Substitutions in a minibinder against a Chloroflexota nucleotidyltransferase domain-containing protein

The target is a nucleotidyltransferase domain-containing protein from a Chloroflexota bacterium.

Target sequence: MVRTPAQVRRLIREYVRALESMIQVERVILYGSYARGTPHEWSDIDVAVISRDFASKDQWSRQTMLAKADGVNPALRGAMIESLGYSVGEYTRAHRQSFLGEIKRTGKTVYKRRSPRKPNHKGQHRRA

Starting minibinder sequence: QYFLNFEKMSREELFYAYEAASKLARATFKQIVFKYRRVAAESKGPVSYSSLSSSDKAEFESLFKELGELLRIIFEILKIVQ

Folding the sequences together gives this model.
């Protein structure tokens, strides 16, 4: 089944919500045919999931968590989401020619964690 | 390389191990295809193993080793649940 962009974004939001019970998700990047706008009936929804919590986890642990998120609700079980997990460090340092480098260059960020605005540590600059 | 004791896993644990191995295998295959396409685009003739750089050989060998291990894991799980 070919899904619309709105359906894809809704499914990704649900997937992130399911993941957030286990890990903090920093970014999700859509890639592959859905990102290019050329999906067909058998296309997976290809995503890279970037999490600070993946830095201490091997690929098996990452993929187990990603697979568990697929089982959280009926919509996700039928969605055909194909996910890979990367740490923030791997994302930041990805070589341009690597697989993750290609995802960074050609993919679409469809979720990004909003960082809280940090308080200014230099509050002493204010006059009393 | 993964070390897993499948015979001590519950059916639920085996299901998630199968799903994780399957996801990793598909992703590893996509990475192999991606690397082959990049190497082929840079080549003036047919791609052969002997013509690859040392770093390309090492990366291909690592990817194929990973794929093989993941397929072995999938097969071991299927033997238990069948």
């Amino acid at each position: 089944m070919v899904r619309t962009p709105a359906q894809v974004r809704r499914l990704i939001r649900e997937y992130v919500r399911a993941l957030e019970s286990m890990i903090q998700v920093e970014r999700v990047i859509l890639y592959g045919s859905y990102a290019r706008g050329t999906p067909h009936e058998w296309s997976d929804i290809d995503v890279a999931v970037i999490s600070r919590d993946f830095a201490s986890k091997d690929q098996w642990s990452r993929q187990t968590m990603l697979a568990k998120a697929d089982g959280v609700n009926p919509a996700l079980r039928g969605a055909m989401i194909e996910s890979l997990g990367y740490s923030v460090g791997e994302y930041t340092r990805a070589h341009r020619q690597s697989f993750l480098g290609e995802i960074k260059r050609t993919g679409k960020t469809v979720y990004k964690r909003r960082s809280p605005r940090k308080p200014n540590h230099k509050g002493q600059h204010r006059r009393a | 390389q993964y070390f897993l004791n499948f015979e001590k896993m519950s059916r639920e644990e085996l299901f998630y191990a199968y799903e994780a191995a399957s996801k990793l295998a598909r992703a590893t295959f996509k990475q192999i295809v991606f690397k082959y396409r990049r190497v082929a685009a840079e080549s003036k003739g047919p791609v052969s193993y002997s013509s690859l750089s040392s770093s390309d050989k090492a990366e291909f060998e690592s990817l194929f080793k990973e794929l093989g291990e993941l397929l072995r894991i999938i097969f071991e799980i299927l033997k238990i649940v069948q």

Every structure and every effect on binding described here is predicted by computation rather than measured.

The first candidate carries p.Ala21Leu in the binder's first helix, where Ala21 rests against target Trp60. The substitution is predicted to weaken binding severely, and the starting design remains the parent, the best design so far and the basis of the next candidate. No reliable bound arrangement emerges. The likely reason is that a methyl group fits beside the indole ring, whereas leucine needs more room than the site offers.

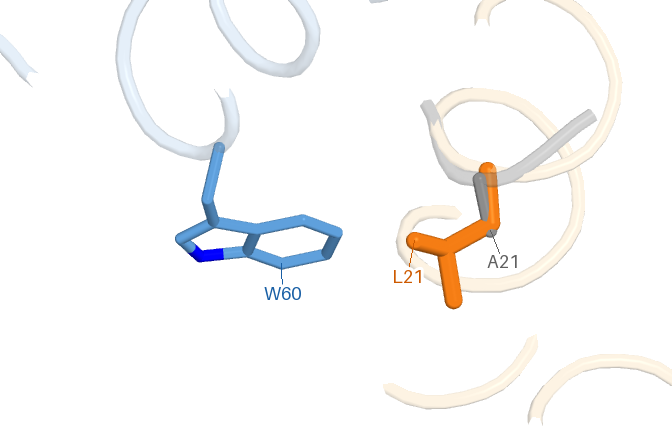
Binder substitution p.Ala21Leu beside target Trp60, with the old side chain in gray, the new one in orange and the target in blue. The close-ups each come from a single predicted structure, whose polar contacts are dashed; the text follows the consensus of the predictions, so the two can differ.

In p.Tyr2Phe, a binder loop residue that also lies against target Trp60 loses its hydroxyl. Computed binding goes down, and the parent is kept. Phe2 still touches the tryptophan, so the contacts do not explain the loss.

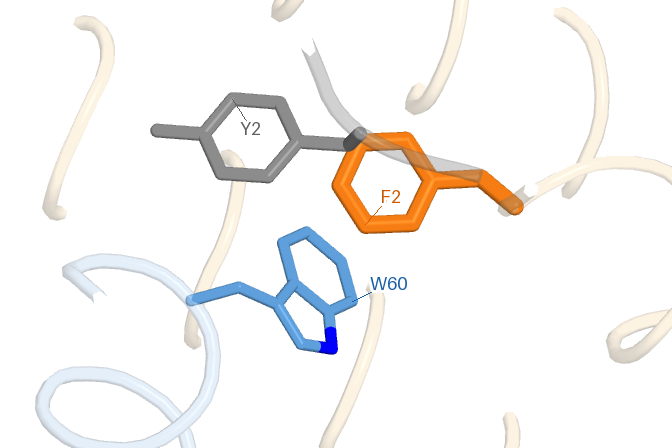
Binder substitution p.Tyr2Phe near target Trp60, with the old binder superimposed on the new pose.

Binder Ile73 reaches target Trp60 from the second helix, and p.Ile73Ala trims it to a methyl group. This is predicted to destabilize the complex and is not retained. Ala73 makes no lasting contact with the target, which suggests that the position needs a longer nonpolar side chain to help cover the indole.

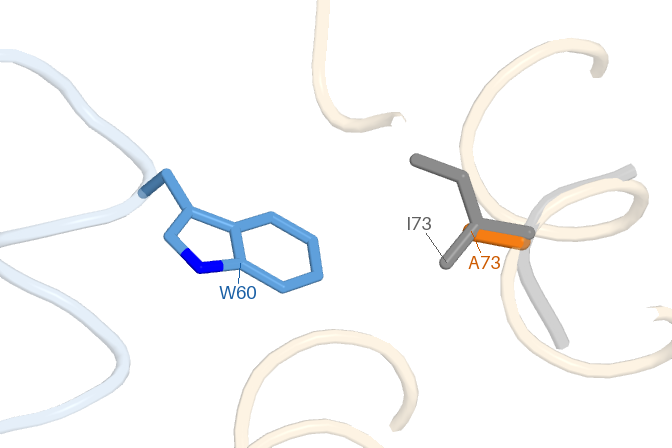
Binder substitution p.Ile73Ala with target Trp60.

The next candidate, p.Ala20Val, enlarges a first-helix residue that sits against target Trp60, Gln63 and Thr64. It is predicted to strengthen binding greatly and becomes the parent. Val20 touches the same residues. Nearby, binder Lys23 gains contact with target Gln63 and a salt bridge to target Glu82, while binder Arg26 stops packing against that glutamate. Valine's extra methyl groups probably fill space that alanine leaves empty, improving the fit with existing partners.

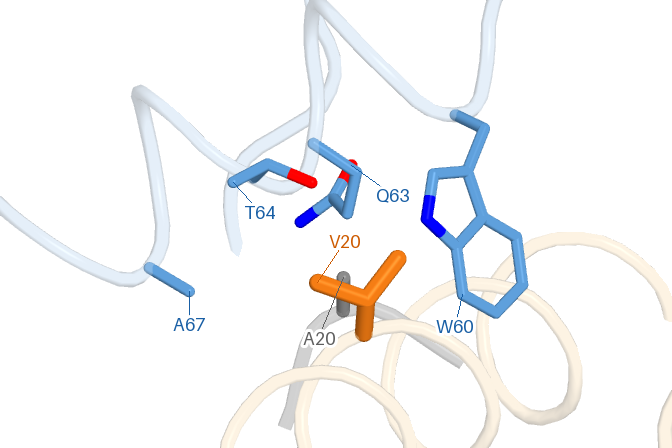
Binder substitution p.Ala20Val among target Trp60, Gln63, Thr64 and Ala67.

Binder Arg38 leans on target Gln97 and forms a hydrogen bond to its backbone. With p.Arg38Lys, computed binding is essentially unchanged, and the parent stands. Lys38 keeps the packing, loses the hydrogen bond and lies near the similarly charged target Arg105. The hydrogen bond appears to contribute little, perhaps because water can replace it.

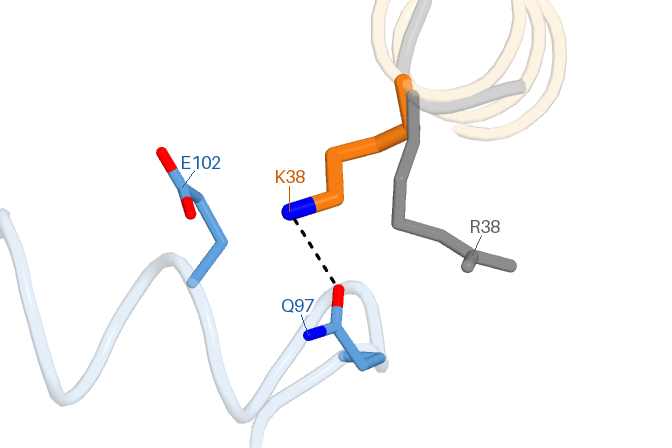
Binder substitution p.Arg38Lys with target Gln97 and Glu102.

The substitution p.Leu24Thr alters a binder residue nestled against target Gln59, Trp60 and Gln63. Computed binding falls sharply, so leucine stays. Thr24 touches the glutamines but no longer the tryptophan, and binder Lys23 loses its contacts with target Gln63 and Glu82. A shorter, more polar side chain probably cannot supply the hydrophobic surface that leucine presents to the indole.

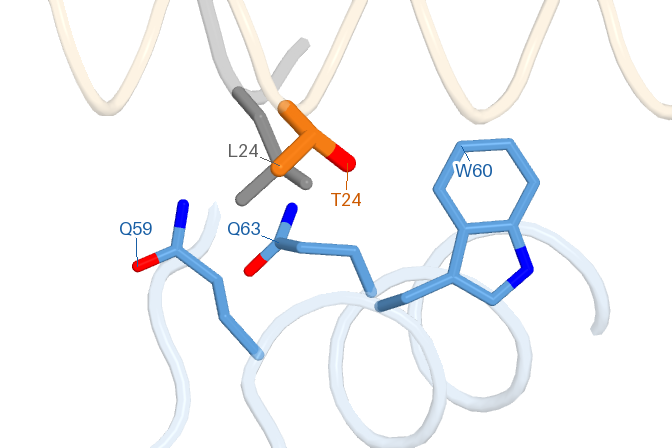
Binder substitution p.Leu24Thr facing target Gln59, Trp60 and Gln63.

Another candidate combines p.Ala17Tyr, p.Leu24Lys, p.Lys30Glu and p.Ile73Phe. In the parent, Ala17, Leu24 and Ile73 all touch target Trp60, while Lys30 forms salt bridges with target Asp44 and Asp46. The combination is predicted to be highly damaging and is discarded. The binder cannot be placed on the target with confidence. Crowding around the tryptophan, burial of a lysine and repulsion between acidic groups are all plausible causes, but their effects cannot be separated.

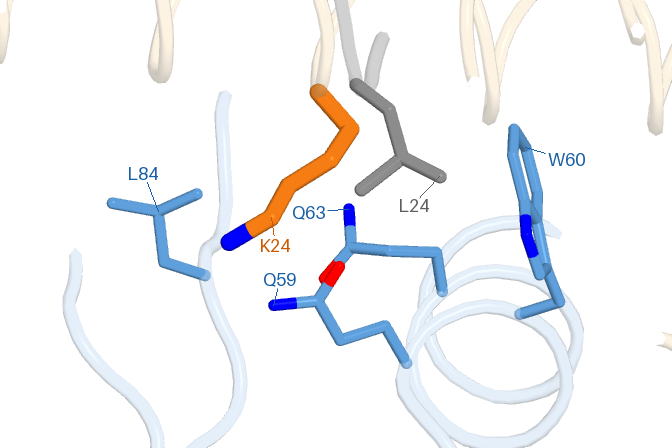
Binder substitution p.Leu24Lys with target Gln59, Trp60, Gln63 and Leu84.

With p.Val20Phe, an aromatic ring replaces the binder valine that contacts target Trp60, Gln63 and Thr64. The change is predicted to destabilize the complex greatly, and Val20 is kept. No dependable model of the bound state results. Taken together, alanine, valine and phenylalanine suggest a space of limited size, which the first underfills and the last exceeds.

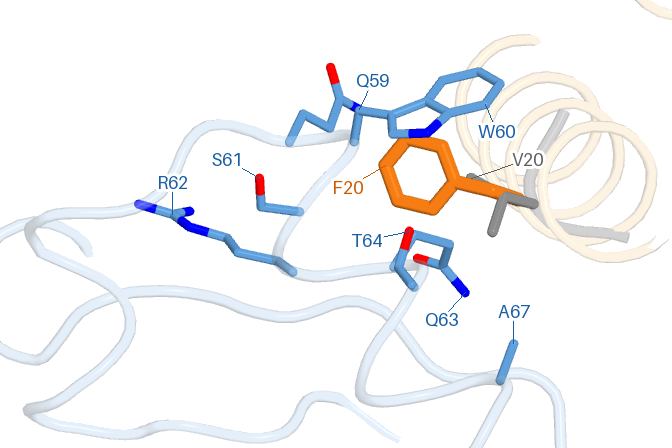
Binder substitution p.Val20Phe, superimposed on the parent's pose, amid target residues including Trp60, Gln63 and Thr64.

The substitutions p.Tyr2Arg, p.Leu24Asn, p.Gln31Glu and p.Glu42Thr come together in the next candidate. Beforehand, binder Tyr2 and Leu24 both touch target Trp60, binder Gln31 lies on target Phe99, and binder Glu42 grazes target Gln97. Computed binding goes down steeply, and none is carried forward. Arg2 and Glu31 keep their partners, whereas Thr42 has no persistent contact. Asn24 retains only target Gln63, and binder Lys23 again loses target Gln63 and Glu82. The resemblance to p.Leu24Thr makes position 24 a suspect, although this candidate does not isolate it.

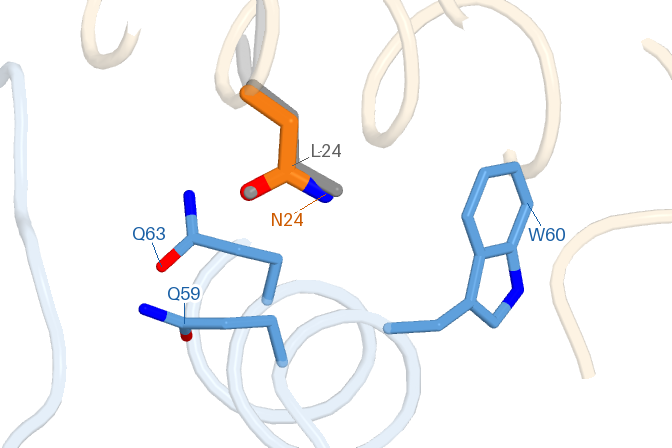
Binder substitution p.Leu24Asn with target Gln59, Trp60 and Gln63.

A further candidate joins p.Tyr2Val, p.Ala21Met, p.Lys23Leu and p.Arg38Tyr. The parent's Tyr2 and Ala21 contact target Trp60, and its Arg38 contacts target Gln97. Its Lys23 runs along target Gln63 and Ala67 and pairs with target Asp70 and Glu82. The set is predicted to weaken binding drastically and is dropped. There is no trustworthy complex to inspect. Methionine at position 21 may crowd the tryptophan, as leucine seems to, but the other substitutions could also contribute.

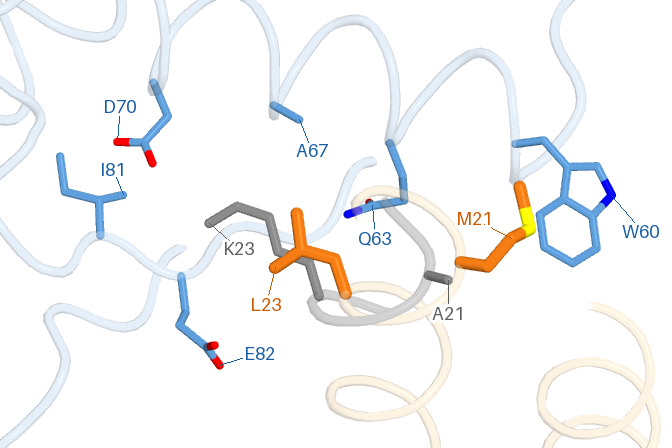
Binder substitutions p.Lys23Leu and p.Ala21Met with target Trp60, Gln63, Ala67, Asp70, Ile81 and Glu82.

Binder Ala27 rests on target Leu84, and p.Ala27Gly removes its methyl group. The change is predicted to be tolerated but brings no clear gain, so the parent remains. Gly27 only brushes the leucine, while target Glu82 gains packing from binder Arg26 and loses its salt bridge with binder Lys23. The small alanine contact seems to add little.

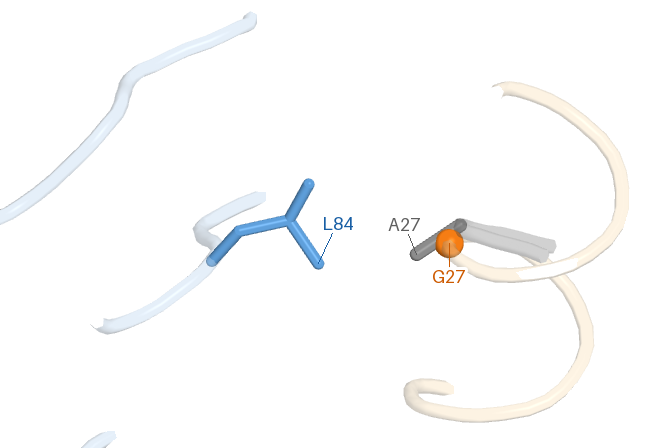
Binder substitution p.Ala27Gly opposite target Leu84.

The substitution p.Arg26Thr replaces a binder arginine that forms a salt bridge with target Glu82. Computed binding stays about level, and the parent is unchanged. Thr26 scarcely reaches the glutamate. An ion pair may be worth little overall when both charges can instead be solvated by water, and that is a likely explanation here.

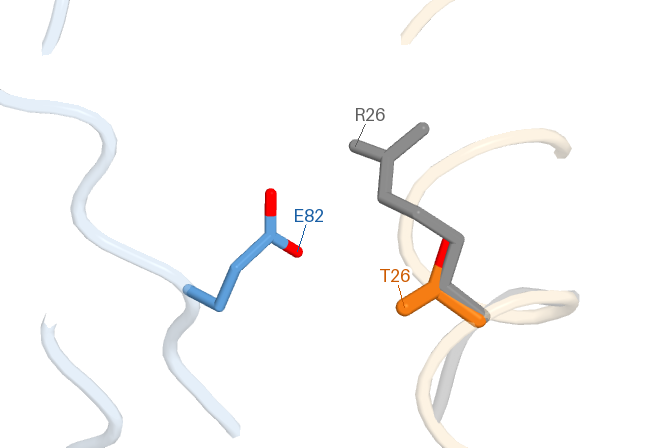
Binder substitution p.Arg26Thr beside target Glu82.

At the same position, p.Arg26Lys preserves the positive charge facing target Glu82. It is predicted to be roughly neutral and is not adopted. Lys26 lies against the glutamate, keeps the salt bridge and adds another to target Asp44. Since neither removing nor adding an ion pair makes much difference, position 26 probably carries little of the interface.

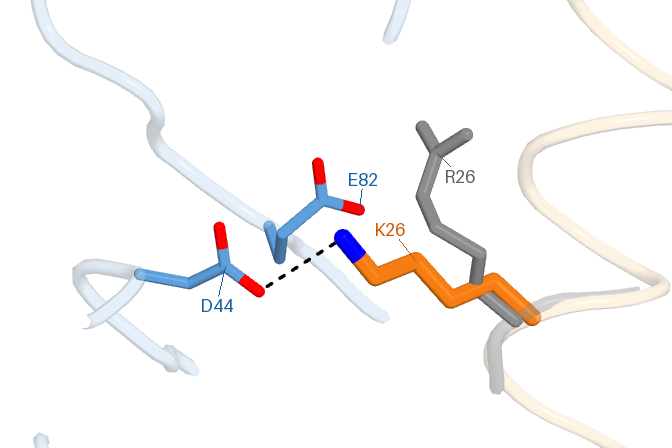
Binder substitution p.Arg26Lys with target Asp44 and Glu82.

Next, p.Lys23Pro puts proline into the first helix, in place of the lysine that touches target Gln63 and Ala67 and pairs with target Asp70 and Glu82. Computed binding hardly moves, and the parent keeps its lysine. Pro23 contacts only the glutamine. Elsewhere, binder Arg26 and Lys30 gain packing against target Glu82 and Phe99, respectively, and binder Arg38 approaches target Arg105. The lysine's salt bridges appear dispensable or compensated, though the contacts do not explain why a residue that usually disrupts helices is accepted.

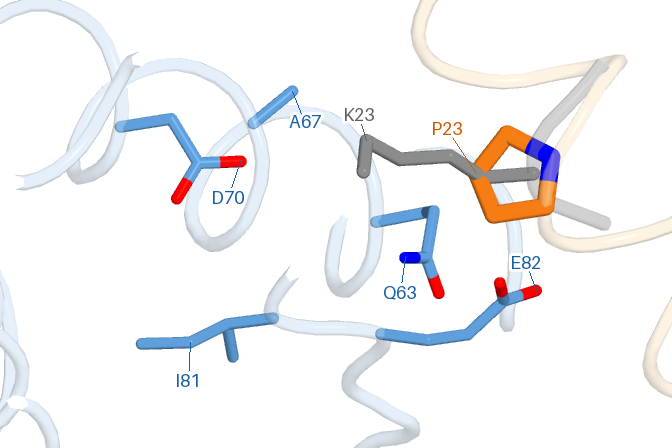
Binder substitution p.Lys23Pro with target Gln63, Ala67, Asp70, Ile81 and Glu82.

In p.Tyr16Phe, the hydroxyl is removed from a first-helix ring that touches target Lys68 in the parent. The substitution is predicted to be advantageous, and this candidate, carrying both Phe16 and Val20, becomes the parent. Phe16 lies against target Thr64 and Ala67 as well as Lys68. Without a hydroxyl to keep hydrated, the ring may settle more closely on the nonpolar parts of this target helix.

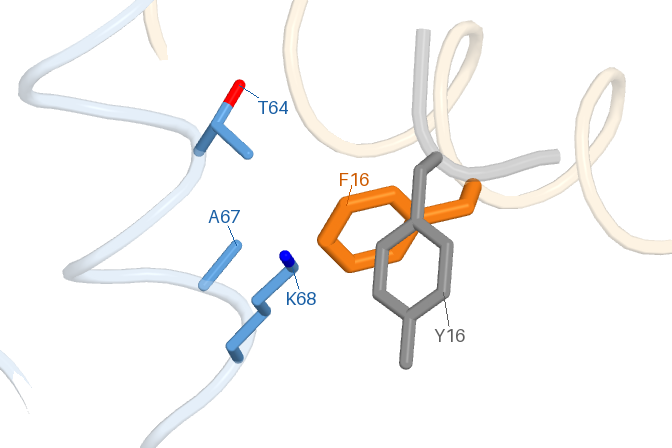
Binder substitution p.Tyr16Phe against target Thr64, Ala67 and Lys68.

The new parent then receives p.Leu24Asn alone, at the leucine that contacts target Gln59, Trp60 and Gln63. It is predicted to be severely damaging and is set aside. Asn24 touches both glutamines and even forms a hydrogen bond to target Gln59, but it loses the tryptophan, as threonine does. Binder Lys23 also parts from target Gln63. A new polar bond apparently cannot repay the loss of hydrophobic packing at this position.

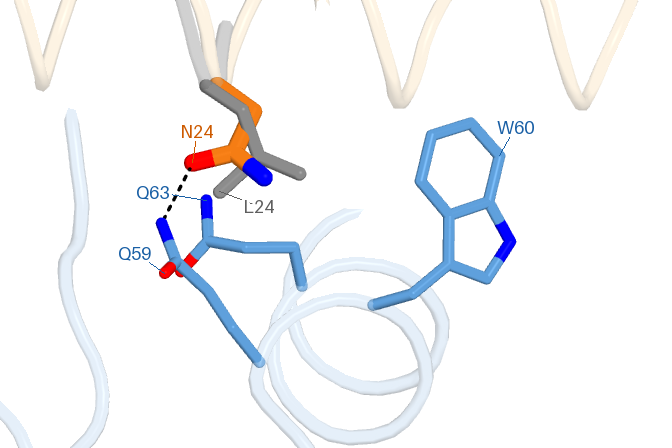
Binder substitution p.Leu24Asn beside target Gln59, Trp60 and Gln63.

The next candidate combines p.Ala27Leu, p.Glu42Lys, p.Glu66Asp and p.Leu70Phe. In the parent, Ala27 rests on target Leu84, Glu42 grazes target Gln97, Glu66 has no lasting target contact, and Leu70 just reaches target Trp60. Computed binding goes up, and all four substitutions are carried forward. Leu27 touches target Glu82 as well as Leu84, and Asp66 forms a hydrogen bond to target Gln59. Lys42 still only grazes target Gln97, and Phe70 lightly brushes target Gln59 and Trp60. Binder Lys30 trades its salt bridge with target Asp44 for one with target Glu82. The broader packing and the new hydrogen bond are plausible contributors, but the gain can be assigned only to the group.

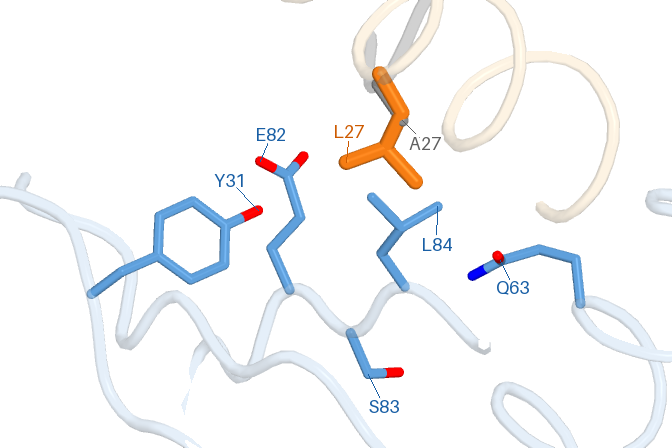
Binder substitution p.Ala27Leu with target Tyr31, Gln63, Glu82, Ser83 and Leu84.

This last candidate is the best design overall and is predicted to bind far more strongly than the starting minibinder. It carries p.Tyr16Phe, p.Ala20Val, p.Ala27Leu, p.Glu42Lys, p.Glu66Asp and p.Leu70Phe.

Final minibinder sequence: QYFLNFEKMSREELFFAYEVASKLARLTFKQIVFKYRRVAAKSKGPVSYSSLSSSDKAEFESLFKDLGEFLRIIFEILKIVQ

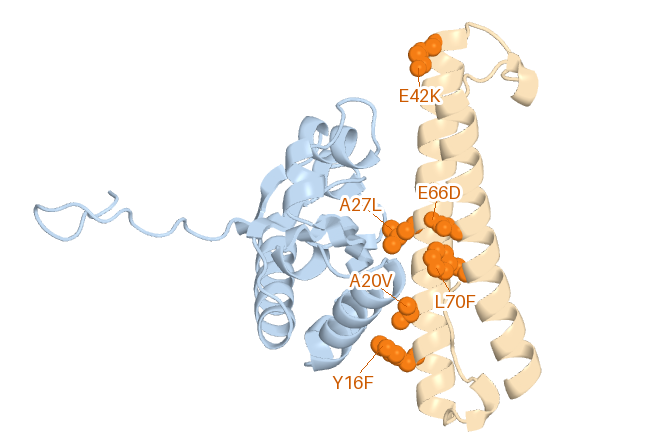
The whole final complex, with the target in pale blue, the binder in pale orange and the side chains that differ from the starting design as orange spheres.

For this target, the predictions favor above all a closely fitted, largely nonpolar surface around its Trp60 and along the helix that bears it. Binder Tyr2, Leu4, Ala17, Val20, Ala21, Leu24 and Ile73 surround that tryptophan, and size matters position by position. The preferred residues are a small alanine at 21, a medium-sized valine at 20, and leucine at 24 and isoleucine at 73, both long enough to reach the ring. Aromatic preferences are equally local, with phenylalanine favored at binder position 16 and tyrosine at position 2.

Farther from the tryptophan, the predictions are more permissive. Individual changes to the salt bridges and hydrogen bond made by binder positions 23, 26 and 38 have little computed effect. Binder Leu27, Lys42, Asp66 and Phe70 are supported only as a set. Binder Lys30 pairs with acidic target residues, and binder Gln31 and Phe34 cover target Phe99, but none is tested alone. The predictions argue most strongly against bulky side chains at binder positions 20 and 21 and against a short polar residue at 24, even one that gains a hydrogen bond.